Scientist: The target is the phosphocarrier protein HPr: MATIKKELVVKNKQGLHARPAALFVQIANKFDSRITVKRDDEEVNGKSIMGILMLGAEKGSSIIIEADGEDANLAMSELERIIMSEEEL

The starting nanobody, numbered sequentially, is: QVQLQESGGGLVQPGGSLRLSCIASGRTSSINAMGWFRQVPGKERTFVSGIRLSSGRAYYVNSVKGRFTISRDRAKNTVYLQMNSLKPEDTAVYYCAASDSEIDADYWGQGTQVTVSS

Modelled complex:
Amino acid sequence: MATIKKELVVKNKQGLHARPAALFVQIANKFDSRITVKRDDEEVNGKSIMGILMLGAEKGSSIIIEADGEDANLAMSELERIIMSEEEL
Amino acid sequence: QVQLQESGGGLVQPGGSLRLSCIASGRTSSINAMGWFRQVPGKERTFVSGIRLSSGRAYYVNSVKGRFTISRDRAKNTVYLQMNSLKPEDTAVYYCAASDSEIDADYWGQGTQVTVSS
């Protein structure tokens, strides 16, 4: 059981919109850990597509991801790759 | 359990306006956000607009900014989407969605057809 919290800058040129947002949510749902994403004063469920899209996180935005659970380390690693990827899908 | 009921769809000419409504009923006390998605046949459902119920903060996809306005009536658990300056590419089935703050679930309505055609 672990609680992992990371502040990341969105490097994906699409931001957390459309396909990157859908992929983020799909990946988050594969893990048992609770996933929370924060931007500014807004906090959303990382497993909710509506939540993620309503963050409005563009490329260059700073977000905080928190993973809490037994698979939190692996969850964070996978989610960070989506946030830090500069490639288009 | 939360039920979402959409209304306000229809046929309109380019440049016209429509107002969509979505009423949430049932166990709504933990719903923290509501919004709209749209889907064209053969394509995935895409985000249009959302609103935080507590703060009233609104979010829009770039293609609708300045044309669509989302608002809420907290007393009625209702959100509205005012759609102005409609274009043929806005043609889609529009779905209401709600996010629950206490469980890992989103709720979806049945959809209402919006058709913009000359």

All structures and binding outcomes here are computed, not measured.

What is the expected outcome of G35I+D104Y? The binder's Gly35 in CDR1 grazes target Met50, and its Asp104 in CDR3 hydrogen-bonds to target Asn45.

Colleague: Probably diminished binding. No reliable pose emerges, and either enlarged side chain could be responsible.

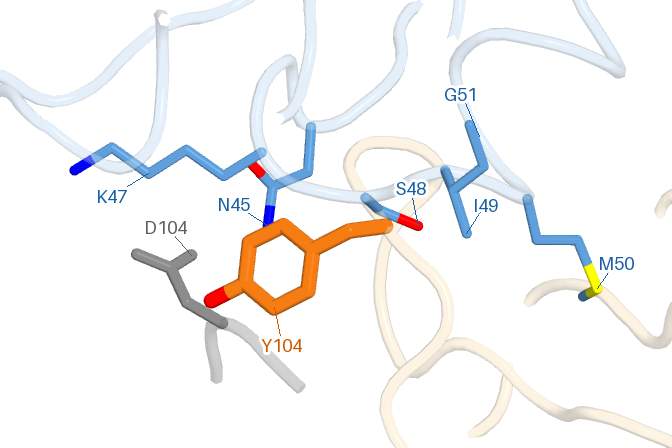
D104Y overlaid on the earlier pose near target Asn45 and Lys47, with old side chains gray, new ones orange and target residues blue. Only one of the repeated predictions is pictured each time, with dashes for its possible hydrogen bonds; a bond that most other predictions lack is treated as absent in the text.

Scientist: G35D+I103M changes Gly35 again, plus CDR3's Ile103, which brushes target Asn45. True or false: predicted binding is weaker than the baseline's, still the starting design.

Colleague: True, far weaker, and the binding geometry is uncertain. A carboxylate may be costly beside nonpolar target Met50, though both replacements are suspects.

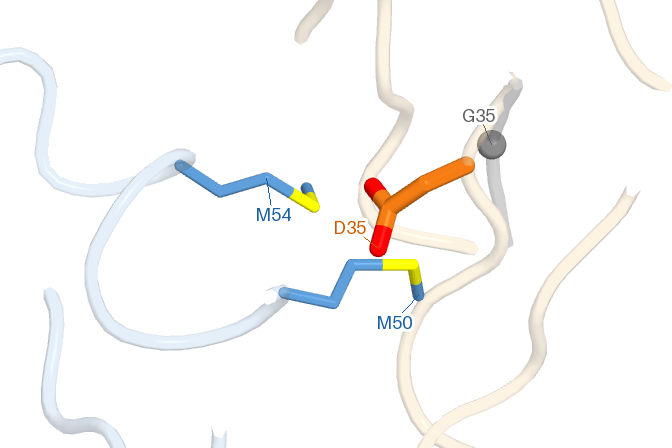
G35D overlaid on the earlier pose beside target Met50 and Met54.

Scientist: CDR2's Arg57 forms a salt bridge with target Glu42 but lies near positively charged target Arg39. Is predicted binding diminished in R57F?

Colleague: No, it is about the same. The ring just reaches target Met54, while binder Arg52 gains contacts with Glu42 and Met54. Losing an attraction and a repulsion together may even out.

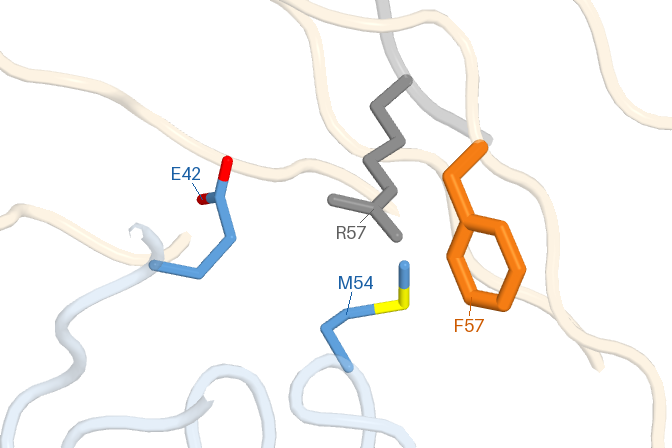
R57F with target Glu42 and Met54.

Scientist: Is I103D, at that light contact with target Asn45, expected to bind worse?

Colleague: No, about equally. Asp103 hydrogen-bonds to Asn45 through its own backbone, so the side chain probably matters little.

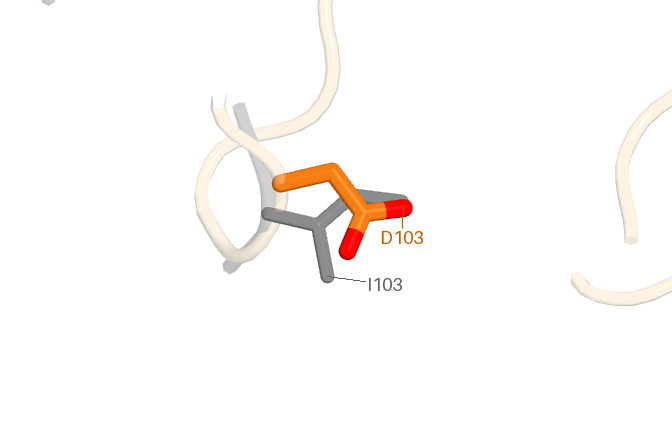
I103D, with no target residue close enough to draw.

Scientist: In CDR2, Ile51 skims target Met54 and Tyr59 rests against it. Does I51L+Y59I leave predicted binding intact?

Colleague: Yes, essentially untouched. Both replacements preserve those contacts, suggesting that an aliphatic side chain can substitute for the ring at 59.

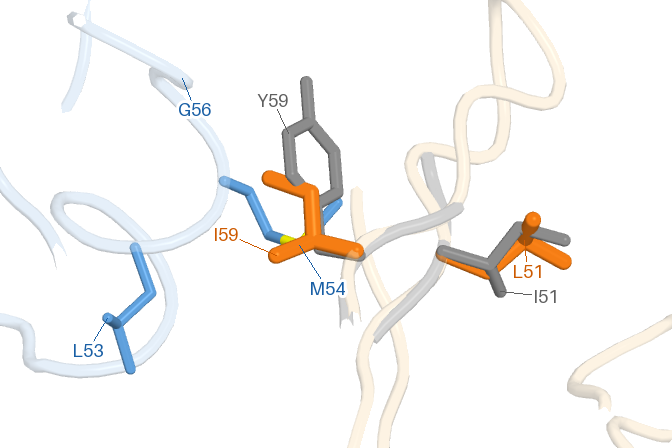
Y59I and I51L near target Leu53, Met54 and Gly56, with the old binder overlaid on the new pose.

Scientist: CDR3's Ser99 lightly touches target Ser48 and Met50. What is the expected outcome of S99T?

Colleague: Probably diminished binding, with no dependable pose. Threonine keeps the hydroxyl but adds a methyl branch, which may crowd this spot or disturb the loop.

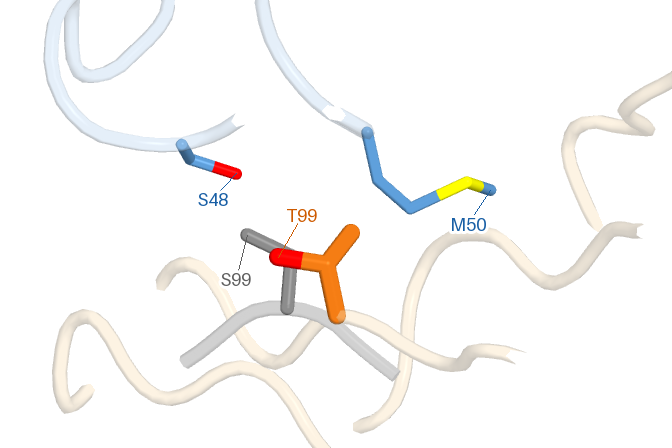
S99T beside target Ser48 and Met50.

Scientist: Y59F+D106N alters Tyr59, against target Met54, and CDR3's Asp106, which hydrogen-bonds to target Ser48 and the Ile49 backbone. True or false: modelled binding weakens.

Colleague: True, and the binder's placement is doubtful. Since isoleucine is tolerated at 59, I suspect the lost charge at 106. A carboxylate suits the exposed backbone NH groups at the start of a helix, where Ile49 sits.

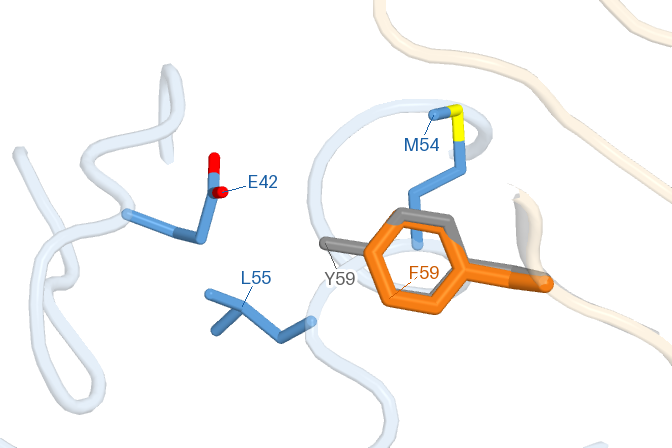
Y59F overlaid on the earlier pose near target Glu42, Met54 and Leu55.

Scientist: Y59K+D106Y replaces the same two contact residues. Is predicted binding diminished?

Colleague: Yes, and again no trustworthy pose appears. Lysine brings charge toward target Met54, and tyrosine removes the carboxylate at 106. Either could hurt.

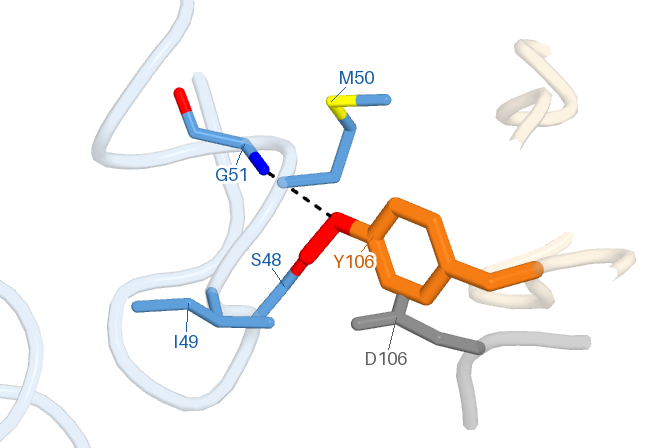
D106Y overlaid on the earlier pose beside target Ser48, Ile49, Met50 and Gly51.

Scientist: Binder Ile103 brushes target Asn45, and Asp104 hydrogen-bonds to it. Is I103L+D104G expected to bind worse?

Colleague: No, about equally. Leu103 makes no lasting contact, but Gly104 bonds to Asn45 through its backbone, apparently making the aspartate dispensable.

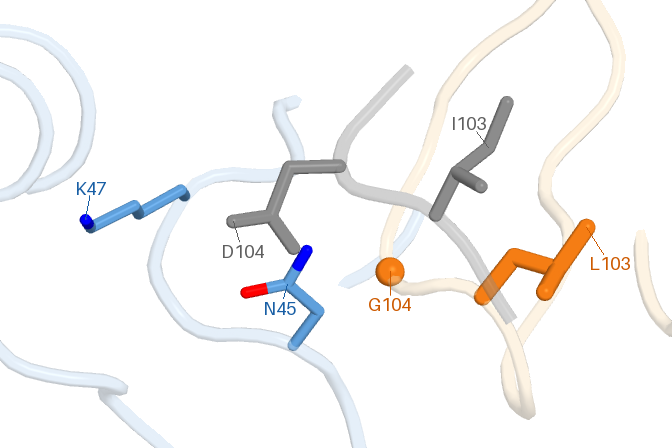
D104G and I103L near target Asn45 and Lys47.

Scientist: Does G35E+Y59W, at the binder's contacts with target Met50 and Met54 respectively, leave predicted binding intact?

Colleague: No, it impairs it severely, and the pose is unresolved. Charge and bulk at 35 are a plausible cause, though tryptophan may contribute.

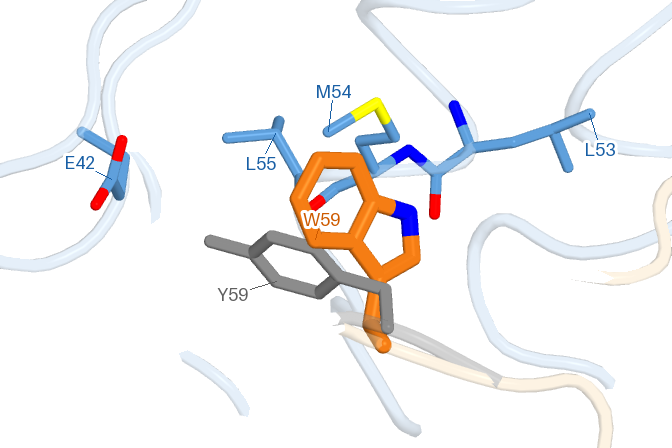
Y59W overlaid on the earlier pose near target Glu42, Leu53, Met54 and Leu55.

Scientist: CDR3's Ala98 has no consistent target contact. What is the expected outcome of A98V?

Colleague: Probably unchanged binding. Valine only grazes target Met50, presumably too lightly to matter.

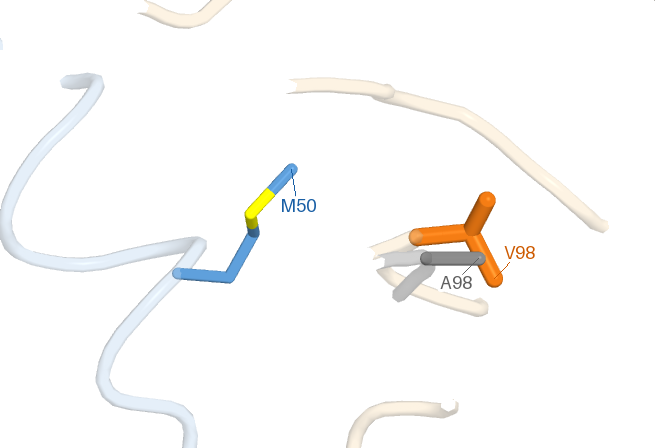
A98V near target Met50.

Scientist: CDR2's Arg52 forms a salt bridge with target Glu42. True or false: R52F is predicted to bind less tightly than the starting design.

Colleague: False; it binds far more tightly in the model and becomes the baseline. The ring lies against target Glu42, Val44 and Met54, and binder Ser55 gains a hydrogen bond to Glu42. Covering this largely nonpolar patch seems worth more than the salt bridge.

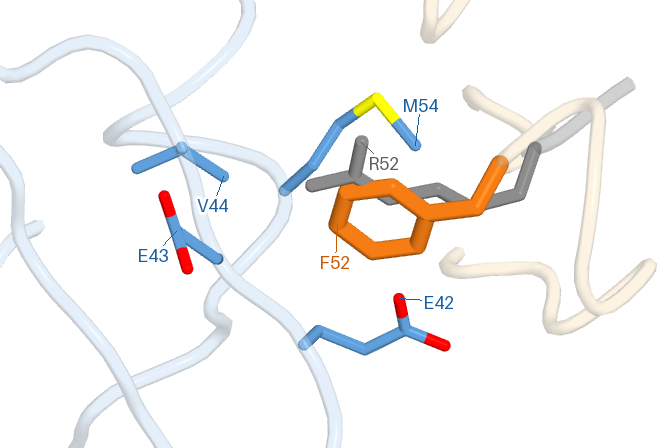
R52F with target Glu42, Glu43, Val44 and Met54.

Scientist: CDR1's Asn32 skims target Glu43, while CDR3's Ala105 makes no regular contact. Is predicted binding diminished by adding N32Q+A105G?

Colleague: No, it is enhanced, so both join R52F in the baseline. Gln32 brushes target Glu43, Val44 and Asn45, and Gly105 makes a backbone-to-backbone hydrogen bond with target Lys47, although binder Asp104 loses its bond to Asn45. Glycine's flexibility may let the loop settle closer, but neither replacement can be credited alone.

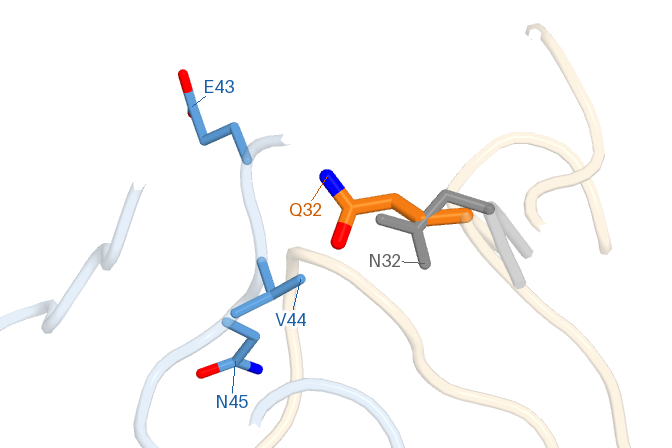
N32Q beside target Glu43, Val44 and Asn45.

Scientist: The backbone of CDR3's Ser101 hydrogen-bonds to target Arg34. Is S101E expected to bind worse?

Colleague: No, about equally. The backbone bond survives, but binder Glu102 loses its salt bridge to Arg34, so the extra charge appears to add nothing. The baseline keeps serine.

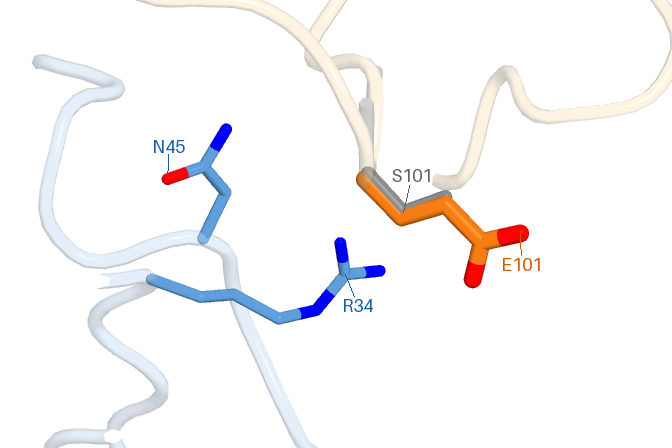
S101E near target Arg34 and Asn45.

Scientist: Binder Gly35 and Ile51 lightly touch target Met50 and Met54, respectively. Does G35D+I51V leave predicted binding intact?

Colleague: No, it impairs it greatly, with no credible pose. Both variants containing Asp35 fare badly, which points toward it more than toward the conservative valine.

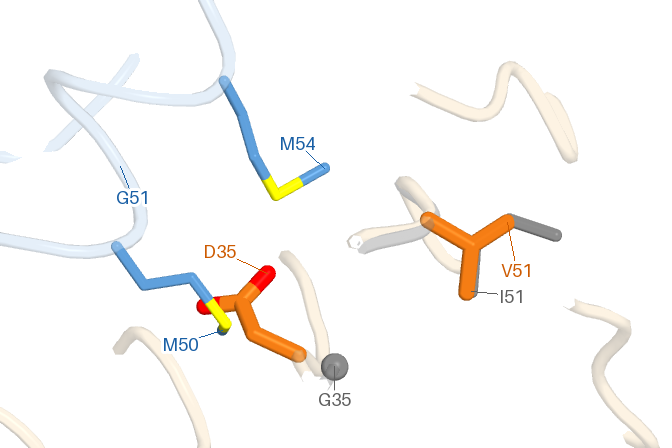
G35D and I51V overlaid on the earlier pose near target Met50, Gly51 and Met54.

Scientist: Binder Phe52 covers target Glu42, Val44 and Met54. What is the expected outcome of F52I?

Colleague: Probably diminished binding. Of those contacts, isoleucine retains only Met54. Being hydrophobic seems insufficient without the ring's reach and flat face.

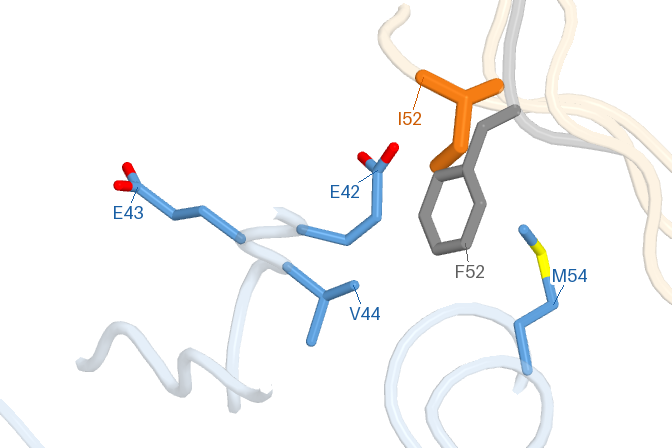
F52I with target Glu42, Glu43, Val44 and Met54.

Scientist: G35F+F52W changes that same ring and Gly35, beside target Met50. True or false: predicted binding weakens.

Colleague: True, by a lot, and the pose is unreliable. Phenylalanine may overfill position 35, so this says little about tryptophan at 52.

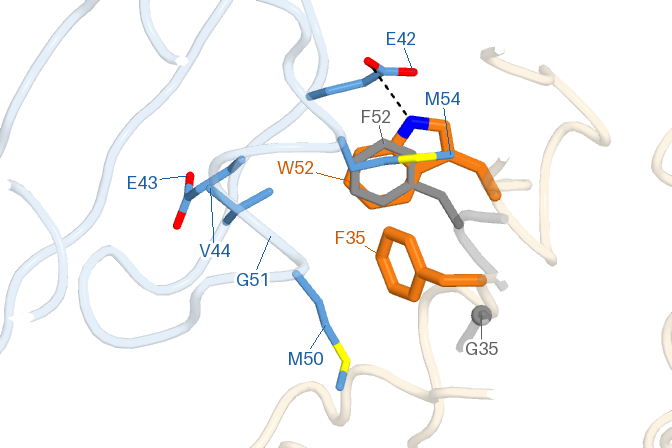
F52W and G35F near target Glu42, Val44, Met50 and Met54.

Scientist: Is predicted binding diminished by G35L alone, where glycine just reaches target Met50?

Colleague: Yes, sharply. Leucine does press against target Met50 and Met54, but binder Phe47 loses Met54, and the backbones of binder Asp100 and Ser101 lose their bonds to target Asn45 and Arg34. Even a nonpolar side chain apparently acts as a wedge here, so crowding could explain every loss involving position 35.

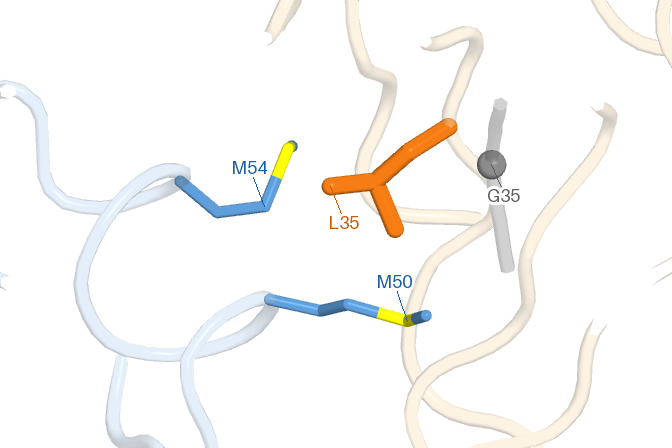
G35L against target Met50 and Met54.

Scientist: Which design comes out best overall?

Colleague: The one carrying R52F+N32Q+A105G, with a confidently modelled interface and far better predicted binding than the start: QVQLQESGGGLVQPGGSLRLSCIASGRTSSIQAMGWFRQVPGKERTFVSGIFLSSGRAYYVNSVKGRFTISRDRAKNTVYLQMNSLKPEDTAVYYCAASDSEIDGDYWGQGTQVTVSS

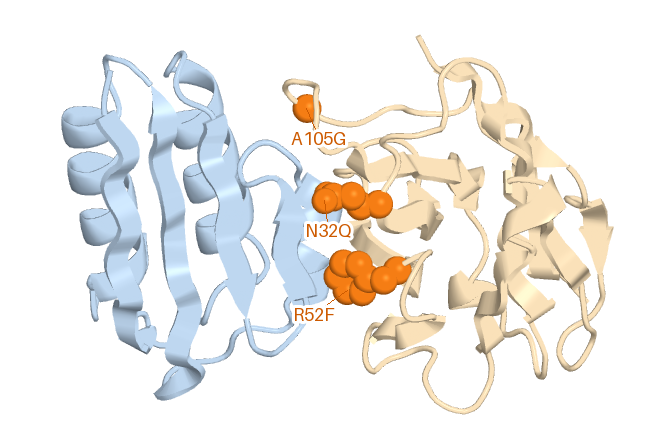
The final complex, with the target pale blue, the binder pale orange and side chains that differ from the start as orange spheres.

Scientist: What does this target want from a binder?

Colleague: The predictions favor a nonpolar cradle for the target's helical Met50, Leu53 and Met54, formed by the binder's framework Phe37 and Phe47 with Ala33, Tyr59 and Ala97. Glycine at 35 seems to leave the necessary room. Phenylalanine at 52 spans the adjoining patch around target Val44, while binder Ser55 and Arg57 engage target Glu42.

In CDR3, they favor backbone hydrogen bonds to target Arg34, Asn45 and Lys47, with Gly105 and CDR1's Gln32 supported as a pair. Binder Ser99 and Asp106 bond to target Ser48, and Asp106 also holds the Ile49 and Met50 backbone. Binder Glu102 and Asp104 pair with target Arg34 and Lys47, though side chains at 101, 103 and 104 appear to have some latitude.

The predictions argue against bulk or charge at 35, threonine at 99, arginine or isoleucine at 52 and, less certainly, giving up the carboxylate at 106.